Side-chain edits in a nanobody designed against DarP

The target was the dual-action ribosomal maturation protein DarP from Proteus mirabilis.

Target sequence: MAKQPEEWHYLNPEFDNTPLEEEEEEEIIWVSKSEIKRDAEALKKLGTELVELSAQELERVPLDEKLLASIKLAQKVQREARRRQIQYIGKLLRNVDEEPIRQALDKLKNRHNQQILVLHKLEDLRTRLIDGGNEVIEEVVALYPMADRQQLRTLIRNAKKEKEANKPPKSFRLLFQYLKDLSESA

Starting nanobody, numbered sequentially and not by an antibody scheme: QVQLVESGGGLVQAGGSLRLSCAASGSLFSIFTMGWYRQAPGKQRELVAAISNQGNTNYGDFVKGRFTISRGNAKNTVYLQMNSLSVEDTAVYYCAAFLPKLLLPSDGYWGQGTQVTVSS

The two are predicted to dock like this:
Amino acid sequence: MAKQPEEWHYLNPEFDNTPLEEEEEEEIIWVSKSEIKRDAEALKKLGTELVELSAQELERVPLDEKLLASIKLAQKVQREARRRQIQYIGKLLRNVDEEPIRQALDKLKNRHNQQILVLHKLEDLRTRLIDGGNEVIEEVVALYPMADRQQLRTLIRNAKKEKEANKPPKSFRLLFQYLKDLSESA
Amino acid sequence: QVQLVESGGGLVQAGGSLRLSCAASGSLFSIFTMGWYRQAPGKQRELVAAISNQGNTNYGDFVKGRFTISRGNAKNTVYLQMNSLSVEDTAVYYCAAFLPKLLLPSDGYWGQGTQVTVSS
Repeated sequence: MAKQPEEWHYLNPEFDNTPLEEEEEEEIIWVSKSEIKRDAEALKKLGTELVELSAQELERVPLDEKLLASIKLAQKVQREARRRQIQYIGKLLRNVDEEPIRQALDKLKNRHNQQILVLHKLEDLRTRLIDGGNEVIEEVVALYPMADRQQLRTLIRNAKKEKEANKPPKSFRLLFQYLKDLSESA
Repeated sequence: QVQLVESGGGLVQAGGSLRLSCAASGSLFSIFTMGWYRQAPGKQRELVAAISNQGNTNYGDFVKGRFTISRGNAKNTVYLQMNSLSVEDTAVYYCAAFLPKLLLPSDGYWGQGTQVTVSS
């Protein structure tokens, strides 16, 4: 079968990777042939998943303009042209961080589980704000520049007072909702 | 993979100005929140300025109106205009990029930094 040699040439490594110690500063990527093939197949599969999304779903995935245009083109063609376009999308995906894309796809496929994951991250951030100091406030502002430092400080202070006084956790809940609003407006 | 490369640092006299640039490689610049951080010797890294993909900005309290962050989306570049510099501004300045919709603040991308030295 001639496909294996063609797949090998197609899959030539492009990783810019530095080994553990002083092999020096090299741009050569150390991967096995099997790892290279698995990575390319995984990215082609990711490309296929992206091509199968609706236009509304694509708006929720963090895609640059070139990648988005390539996906939309693949949606309009069939058979061999579609296969070739998906392979091209797989090559484009080598040059991006795929983790945010995979997280967005997981969110779309299983919105309930994604909502749970987002809620857990927001709850963790709330806990870190209450237990941490100004440093965690700065992390929130760096991620969401529209955030108001004074409002964060007020909510944190009031949540601590509610806990110490054994009162209903009103500001504790409001802090979560503020973080959720920031994440949704981003 | 995103690579961030800072430039524009150097030696400047107190009261002077510098403009830092950060060129971003990779495909997702238009959705990042971009930021500038600094770290002086013996101190922790601190936020200088941040700018959302929609243009919202925020600044560290110590900036006091002296610095302006901006972004050029056509050039995949974020800028920091620094005016009225003082010796206290001496630090390594780092560019950073974050993905706000996915709540990944701890997994941001960072440049290697550019030295700014303000002489009295």

All structures and binding outcomes described here were predicted by computation, and none was measured.

The first variant changed serine 52 to isoleucine in the binder's CDR2 loop, where the serine rested against the target's Pro145. It scored far below the starting design, which remained the incumbent. No reliable binding arrangement emerged, possibly because a branched side chain needed more room than the rigid proline ring allowed.

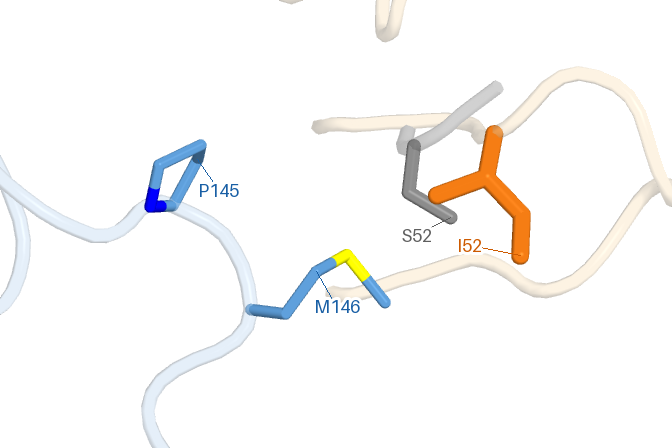
Serine 52 to isoleucine, with the old side chain in gray, the new one in orange, and the target's Pro145 and Met146 in blue. Here and below, any dashes link polar atoms that lie close in one sampled model; the text goes by what most predictions agree on, which may be fewer bonds.

In CDR3, the next edit was leucine 104 to serine. The leucine only grazed the target's Gln103 and Lys121. This variant scored above the starting design and became the incumbent. The serine made similarly faint contact, with the target's Lys121 and Leu143, so no new interaction explained the gain. A small polar residue may have suited a site where leucine buried little of its hydrophobic surface against DarP.

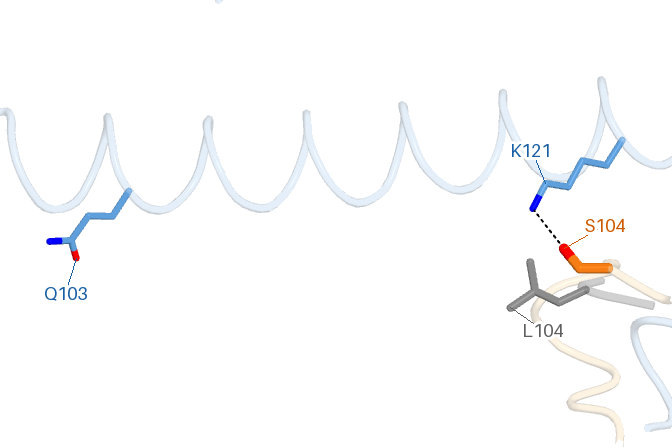
Leucine 104 to serine, beside the target's Gln103 and Lys121.

With Ser104 carried forward, leucine 102 to serine and leucine 103 to glycine were made together in CDR3. The backbone of Leu102 formed a hydrogen bond with the target's Lys121, while Leu103 nestled among the target's Val118, Lys121, Leu122 and Tyr144. The pair scored far below the incumbent, and the binder could not be placed with confidence. Loss of hydrophobic packing at position 103 was a plausible cause, although the edits were not separated.

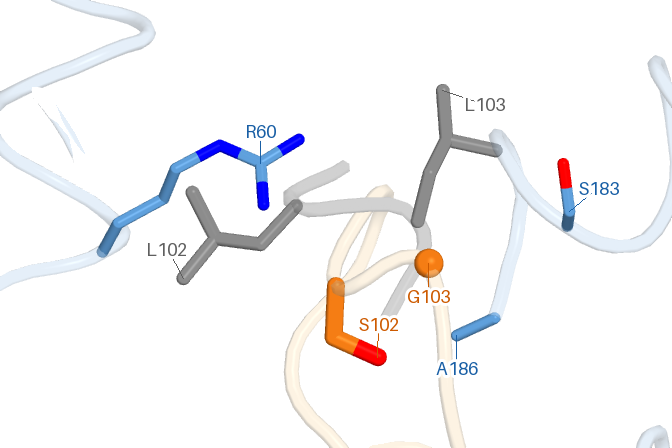
Leucine 102 to serine and leucine 103 to glycine, with the old binder laid onto the new pose and the target's Arg60, Ser183 and Ala186 drawn.

Another variant combined serine 52 to methionine with leucine 102 to tryptophan. The serine lay against the target's Pro145, and the leucine bonded through its backbone to the target's Lys121. Scoring far below the incumbent, this design yielded no dependable complex. Tryptophan may have contributed, but the result agreed with the isoleucine variant in suggesting little spare room at binder position 52.

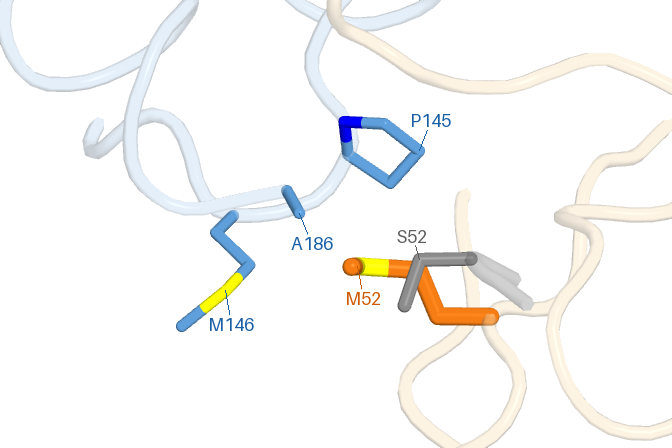
Serine 52 to methionine, with the target's Pro145, Met146 and Ala186.

Asparagine 53 to aspartate altered a CDR2 residue that had no consistent contact with DarP. The variant scored far below the incumbent. The aspartate brushed the target's Ala186, while the binder's Gln1 now met the target's Pro5 and Trp8, and the binder's Leu28 also reached that tryptophan. Because the edit changed charge much more than shape, repulsion from the target's nearby acidic C-terminus was a possible explanation.

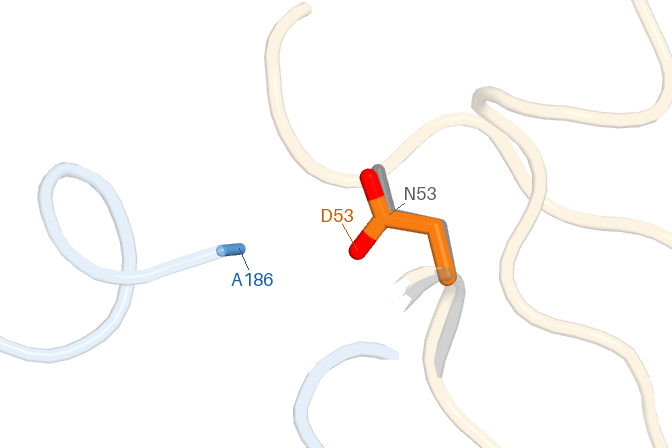
Asparagine 53 to aspartate near the target's Ala186, with the old binder superimposed on the new pose.

Proline 100 to leucine was then paired with serine 104 to glutamate in CDR3. The proline sat against the target's Leu143, Tyr144 and Ala186, and its backbone hydrogen-bonded to that tyrosine; the serine only skimmed the target's Lys121 and Leu143. This combination scored far below the incumbent and left the binding geometry uncertain. Proline restricts the backbone, so its removal may have loosened the loop, although the added charge could also have been responsible.

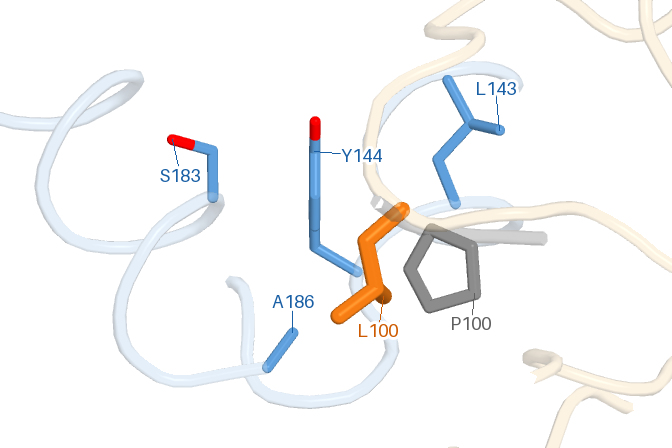
Proline 100 to leucine, with the target's Leu143, Tyr144, Ser183 and Ala186.

The next variant carried threonine 33 to methionine in CDR1 and alanine 50 to tyrosine in CDR2. The threonine hydrogen-bonded to the backbone of the target's Leu143 and touched both that residue and its neighbor Pro145. The alanine fitted against the target's Ala142 and Pro145. Together the edits scored far below the incumbent, with no credible docking arrangement. Methionine lacks threonine's hydroxyl and tyrosine is much larger than alanine, so a lost bond, crowding or both were likely.

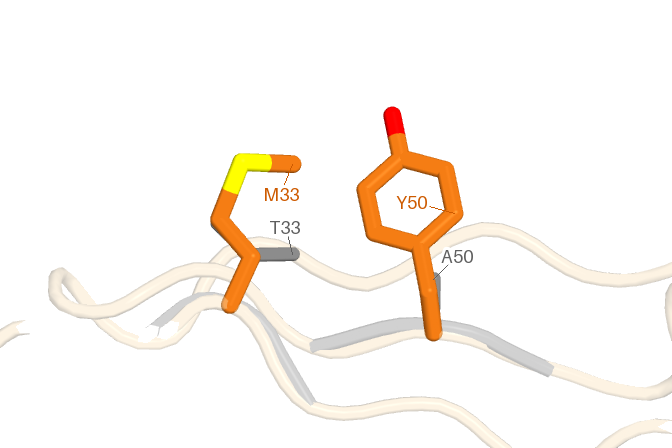
Threonine 33 to methionine and alanine 50 to tyrosine, with the old binder laid onto the new pose.

Leucine 28 to isoleucine in CDR1 accompanied leucine 103 to glycine. In the incumbent, Leu28 had no lasting target contact, whereas Leu103 engaged the target's Val118, Lys121, Leu122 and Tyr144. The variant scored far below the incumbent, and its position on DarP was unresolved. Suspicion fell mainly on the glycine, which removed an interfacial side chain, while the other edit merely exchanged isomers.

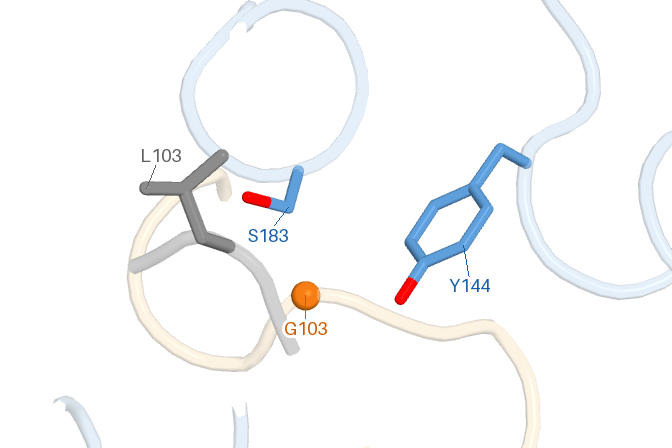
Leucine 103 to glycine, with the old binder overlaid on the new pose and the target's Tyr144 and Ser183 shown.

Serine 104 to tyrosine was made alone, replacing a residue in light contact with the target's Lys121 and Leu143. It scored below the incumbent. The tyrosine lay against the target's Lys121 and hydrogen-bonded to it, but the backbone of the binder's Leu102 lost its own bond to that lysine. The binder's Leu103 and Ala50 also parted from the target's Val118 and Ala142, respectively. The large ring apparently made its contacts at the expense of others, consistent with the earlier preference for serine over leucine.

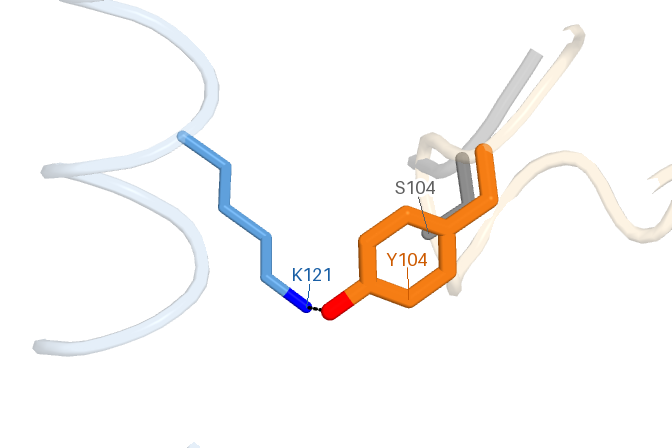
Serine 104 to tyrosine, beside the target's Lys121.

Proline 100 to glycine and proline 105 to glutamate came next in CDR3. The binder's Pro100 contacted the target's Leu143, Tyr144 and Ala186, and its Pro105 leaned on the target's Glu139 and Leu143. The result scored far below the incumbent and gave no trustworthy interface. Removing both rings probably made the loop more flexible, and the glutamate may have been repelled by the target's Glu139.

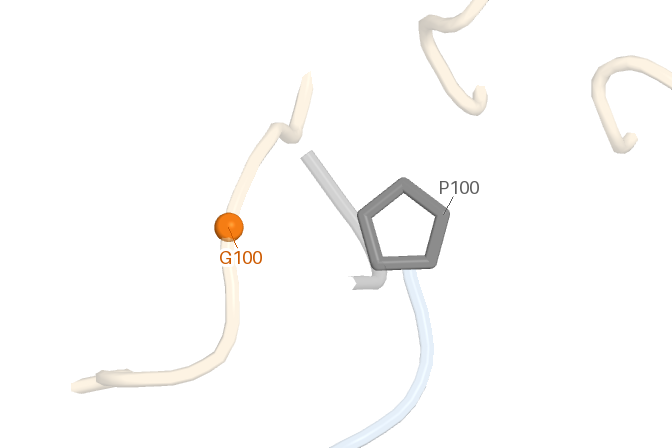
Proline 100 to glycine, with the old binder superimposed on the new pose.

Asparagine 56 to tryptophan enlarged a CDR2 residue that rested on the target's Met146. This variant scored about level with the incumbent and was not kept. The tryptophan covered the target's Pro145 as well as Met146. The position seemed open enough to accept bulk, but broader contact brought no predicted advantage.

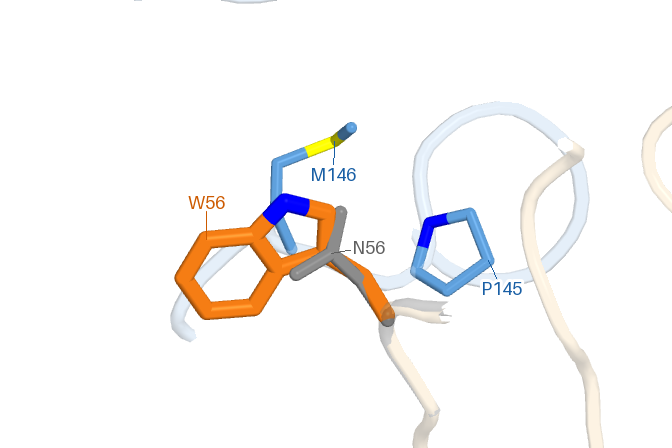
Asparagine 56 to tryptophan, with the target's Pro145 and Met146.

Isoleucine 51 to tryptophan in CDR2 was combined with leucine 102 to glutamate in CDR3. The isoleucine just reached the target's Pro145, and the leucine's backbone bonded to the target's Lys121. The design scored far below the incumbent, and no convincing complex was modelled. Tryptophan might have distorted CDR2, or glutamate might have unsettled CDR3, but there were no reliable contacts to decide between them.

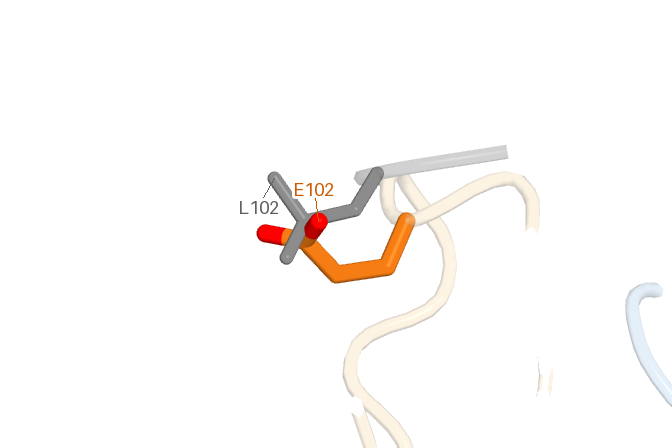
Leucine 102 to glutamate in the binder.

Threonine 57 to methionine in CDR2 came with proline 105 to valine in CDR3. The threonine grazed the target's Pro145, and the proline lay against the target's Glu139 and Leu143. This variant scored above the incumbent and replaced it. Both new residues kept their predecessors' contacts, but the binder's Phe98 took over from its Ala50 against the target's Ala142. The binder's Pro100 left the target's Leu143, and the binder's Leu102 lost its backbone bond to the target's Lys121. Valine may have let CDR3 settle differently while preserving nonpolar contact, although neither edit could be credited alone.

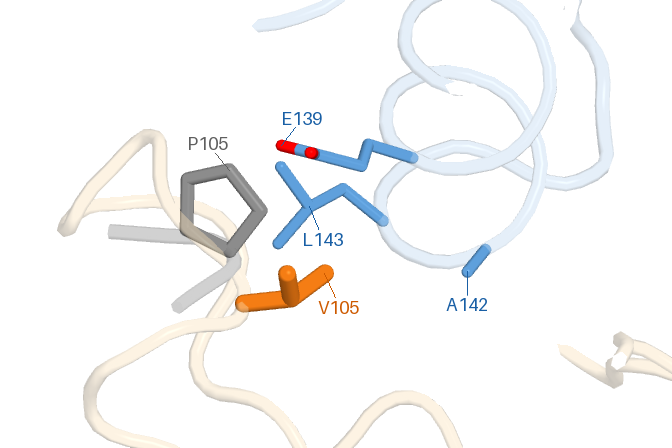
Proline 105 to valine, with the target's Glu139, Ala142 and Leu143.

On the binder now carrying Met57, Ser104 and Val105, leucine 28 to isoleucine was joined by asparagine 53 to serine. Neither original residue touched DarP consistently. The variant scored roughly the same as the incumbent, which stayed in place. The replacements also lacked steady contacts, while the binder's Ala50 replaced its Phe98 against the target's Ala142. These mild, uncharged edits appeared to be tolerated, supporting charge as the difficulty with aspartate at binder position 53.

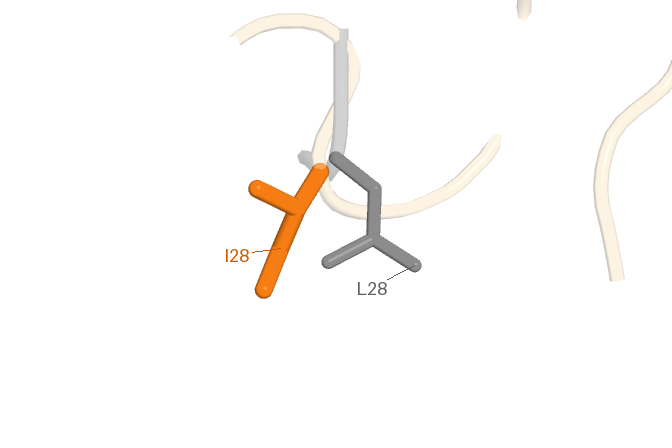
Leucine 28 to isoleucine in the binder.

Asparagine 53 to serine was also tried with phenylalanine 32 to leucine in CDR1, again at residues without persistent target contacts. Scoring slightly above the incumbent, this variant was carried forward. Neither new side chain engaged DarP steadily, so the contacts did not explain the small gain. A subtle effect on loop shape was possible.

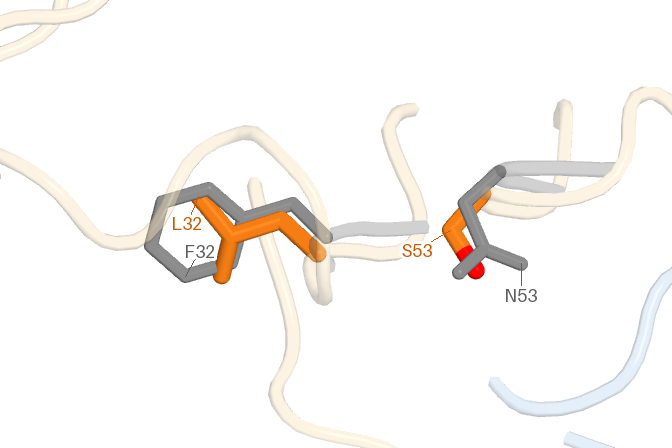
Phenylalanine 32 to leucine and asparagine 53 to serine in the binder.

Leucine 103 to glycine was next combined with valine 105 to proline. The leucine pressed against the target's Val118, Lys121 and Leu122, and the valine against the target's Glu139 and Leu143. The pair scored below the incumbent. Glycine made only glancing contact with the leucine's former partners and the target's Leu125, Leu143 and Tyr144, while proline kept the valine's partners and added the target's Leu125. The binder's Ser104 now met the target's Lys121, and the binder's Asp107 formed a salt bridge with that lysine. The binder's Ala50 again displaced its Phe98 at the target's Ala142, and the binder's Lys101 lost a hydrogen bond to the backbone of the target's Ser183. The new interactions apparently did not compensate for the losses, among which the leucine's hydrophobic packing probably mattered most.

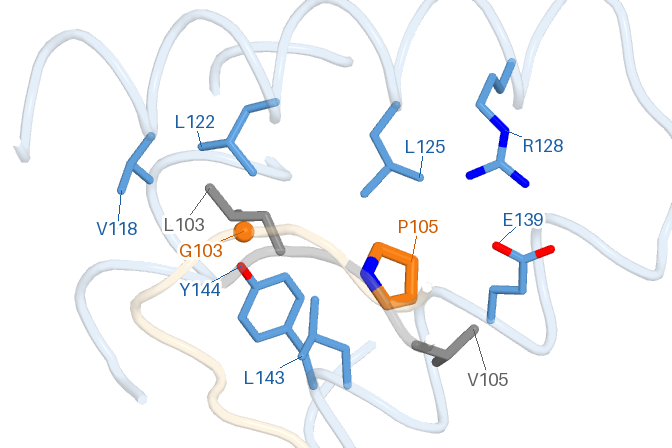
Leucine 103 to glycine and valine 105 to proline, with target residues including Val118, Leu122, Leu125, Glu139 and Leu143.

Isoleucine 51 to alanine shortened a CDR2 residue in faint contact with the target's Pro145. It scored about even with the incumbent and was not adopted. Alanine retained that faint contact, although the binder's Phe98 left the target's Ala142 and the binder's Lys101 lost its bond to the target's Ser183. The isoleucine side chain seemed to contribute little to predicted binding.

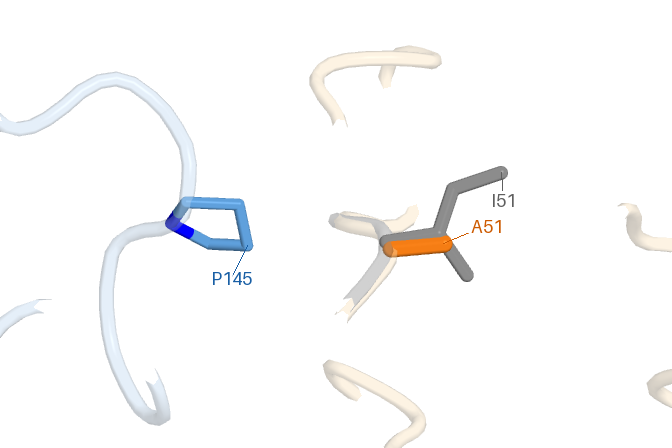
Isoleucine 51 to alanine, near the target's Pro145.

The best design overall combined phenylalanine 32 to leucine, asparagine 53 to serine, threonine 57 to methionine, leucine 104 to serine and proline 105 to valine. It scored far above the starting nanobody, and its interface was predicted with moderate confidence.

Final sequence: QVQLVESGGGLVQAGGSLRLSCAASGSLFSILTMGWYRQAPGKQRELVAAISSQGNMNYGDFVKGRFTISRGNAKNTVYLQMNSLSVEDTAVYYCAAFLPKLLSVSDGYWGQGTQVTVSS

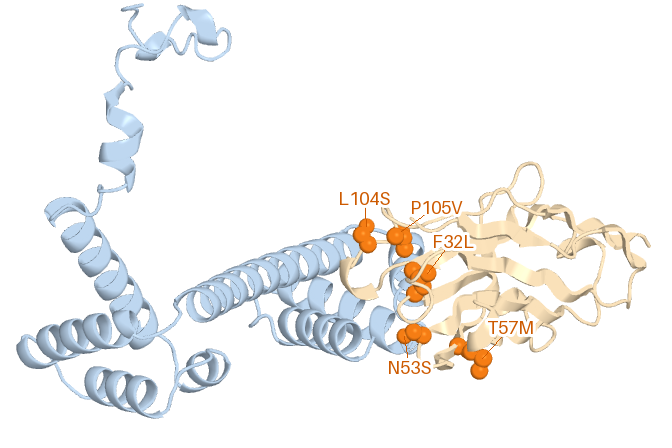
The whole final complex, with DarP in pale blue, the binder in pale orange, and side chains that differ from the start as orange spheres.

The predictions favored a binder that fitted closely around the target's Pro145 loop and the adjoining helices. Small residues at binder positions 33, 50 and 52 surrounded that proline, with threonine at 33 bonding to the target's backbone. The binder's Asn58 hydrogen-bonded to the loop's backbone and to the target's Arg149, as the backbone of the binder's Tyr59 did to that arginine, and the binder's Leu47 and Phe98 covered the target's Ala142. Positions 47, 58, 59 and 98 were never edited, so their importance was inferred from structure alone.

In the binder's CDR3, the favored pattern was proline at 100 against the target's Tyr144, leucine at 103 against the target's Val118 and Leu122, a small polar serine at 104, and a compact nonpolar residue such as valine at 105. Of these, only position 104 was tested alone. The predictions disfavored bulk at binder positions 52 and 104, negative charge at 53, and joint enlargement of 33 and 50, along with every combination that replaced the binder's Pro100, Leu102 or Leu103. Preserving the close fit and the hydrophobic packing appeared to count for more than adding contacts.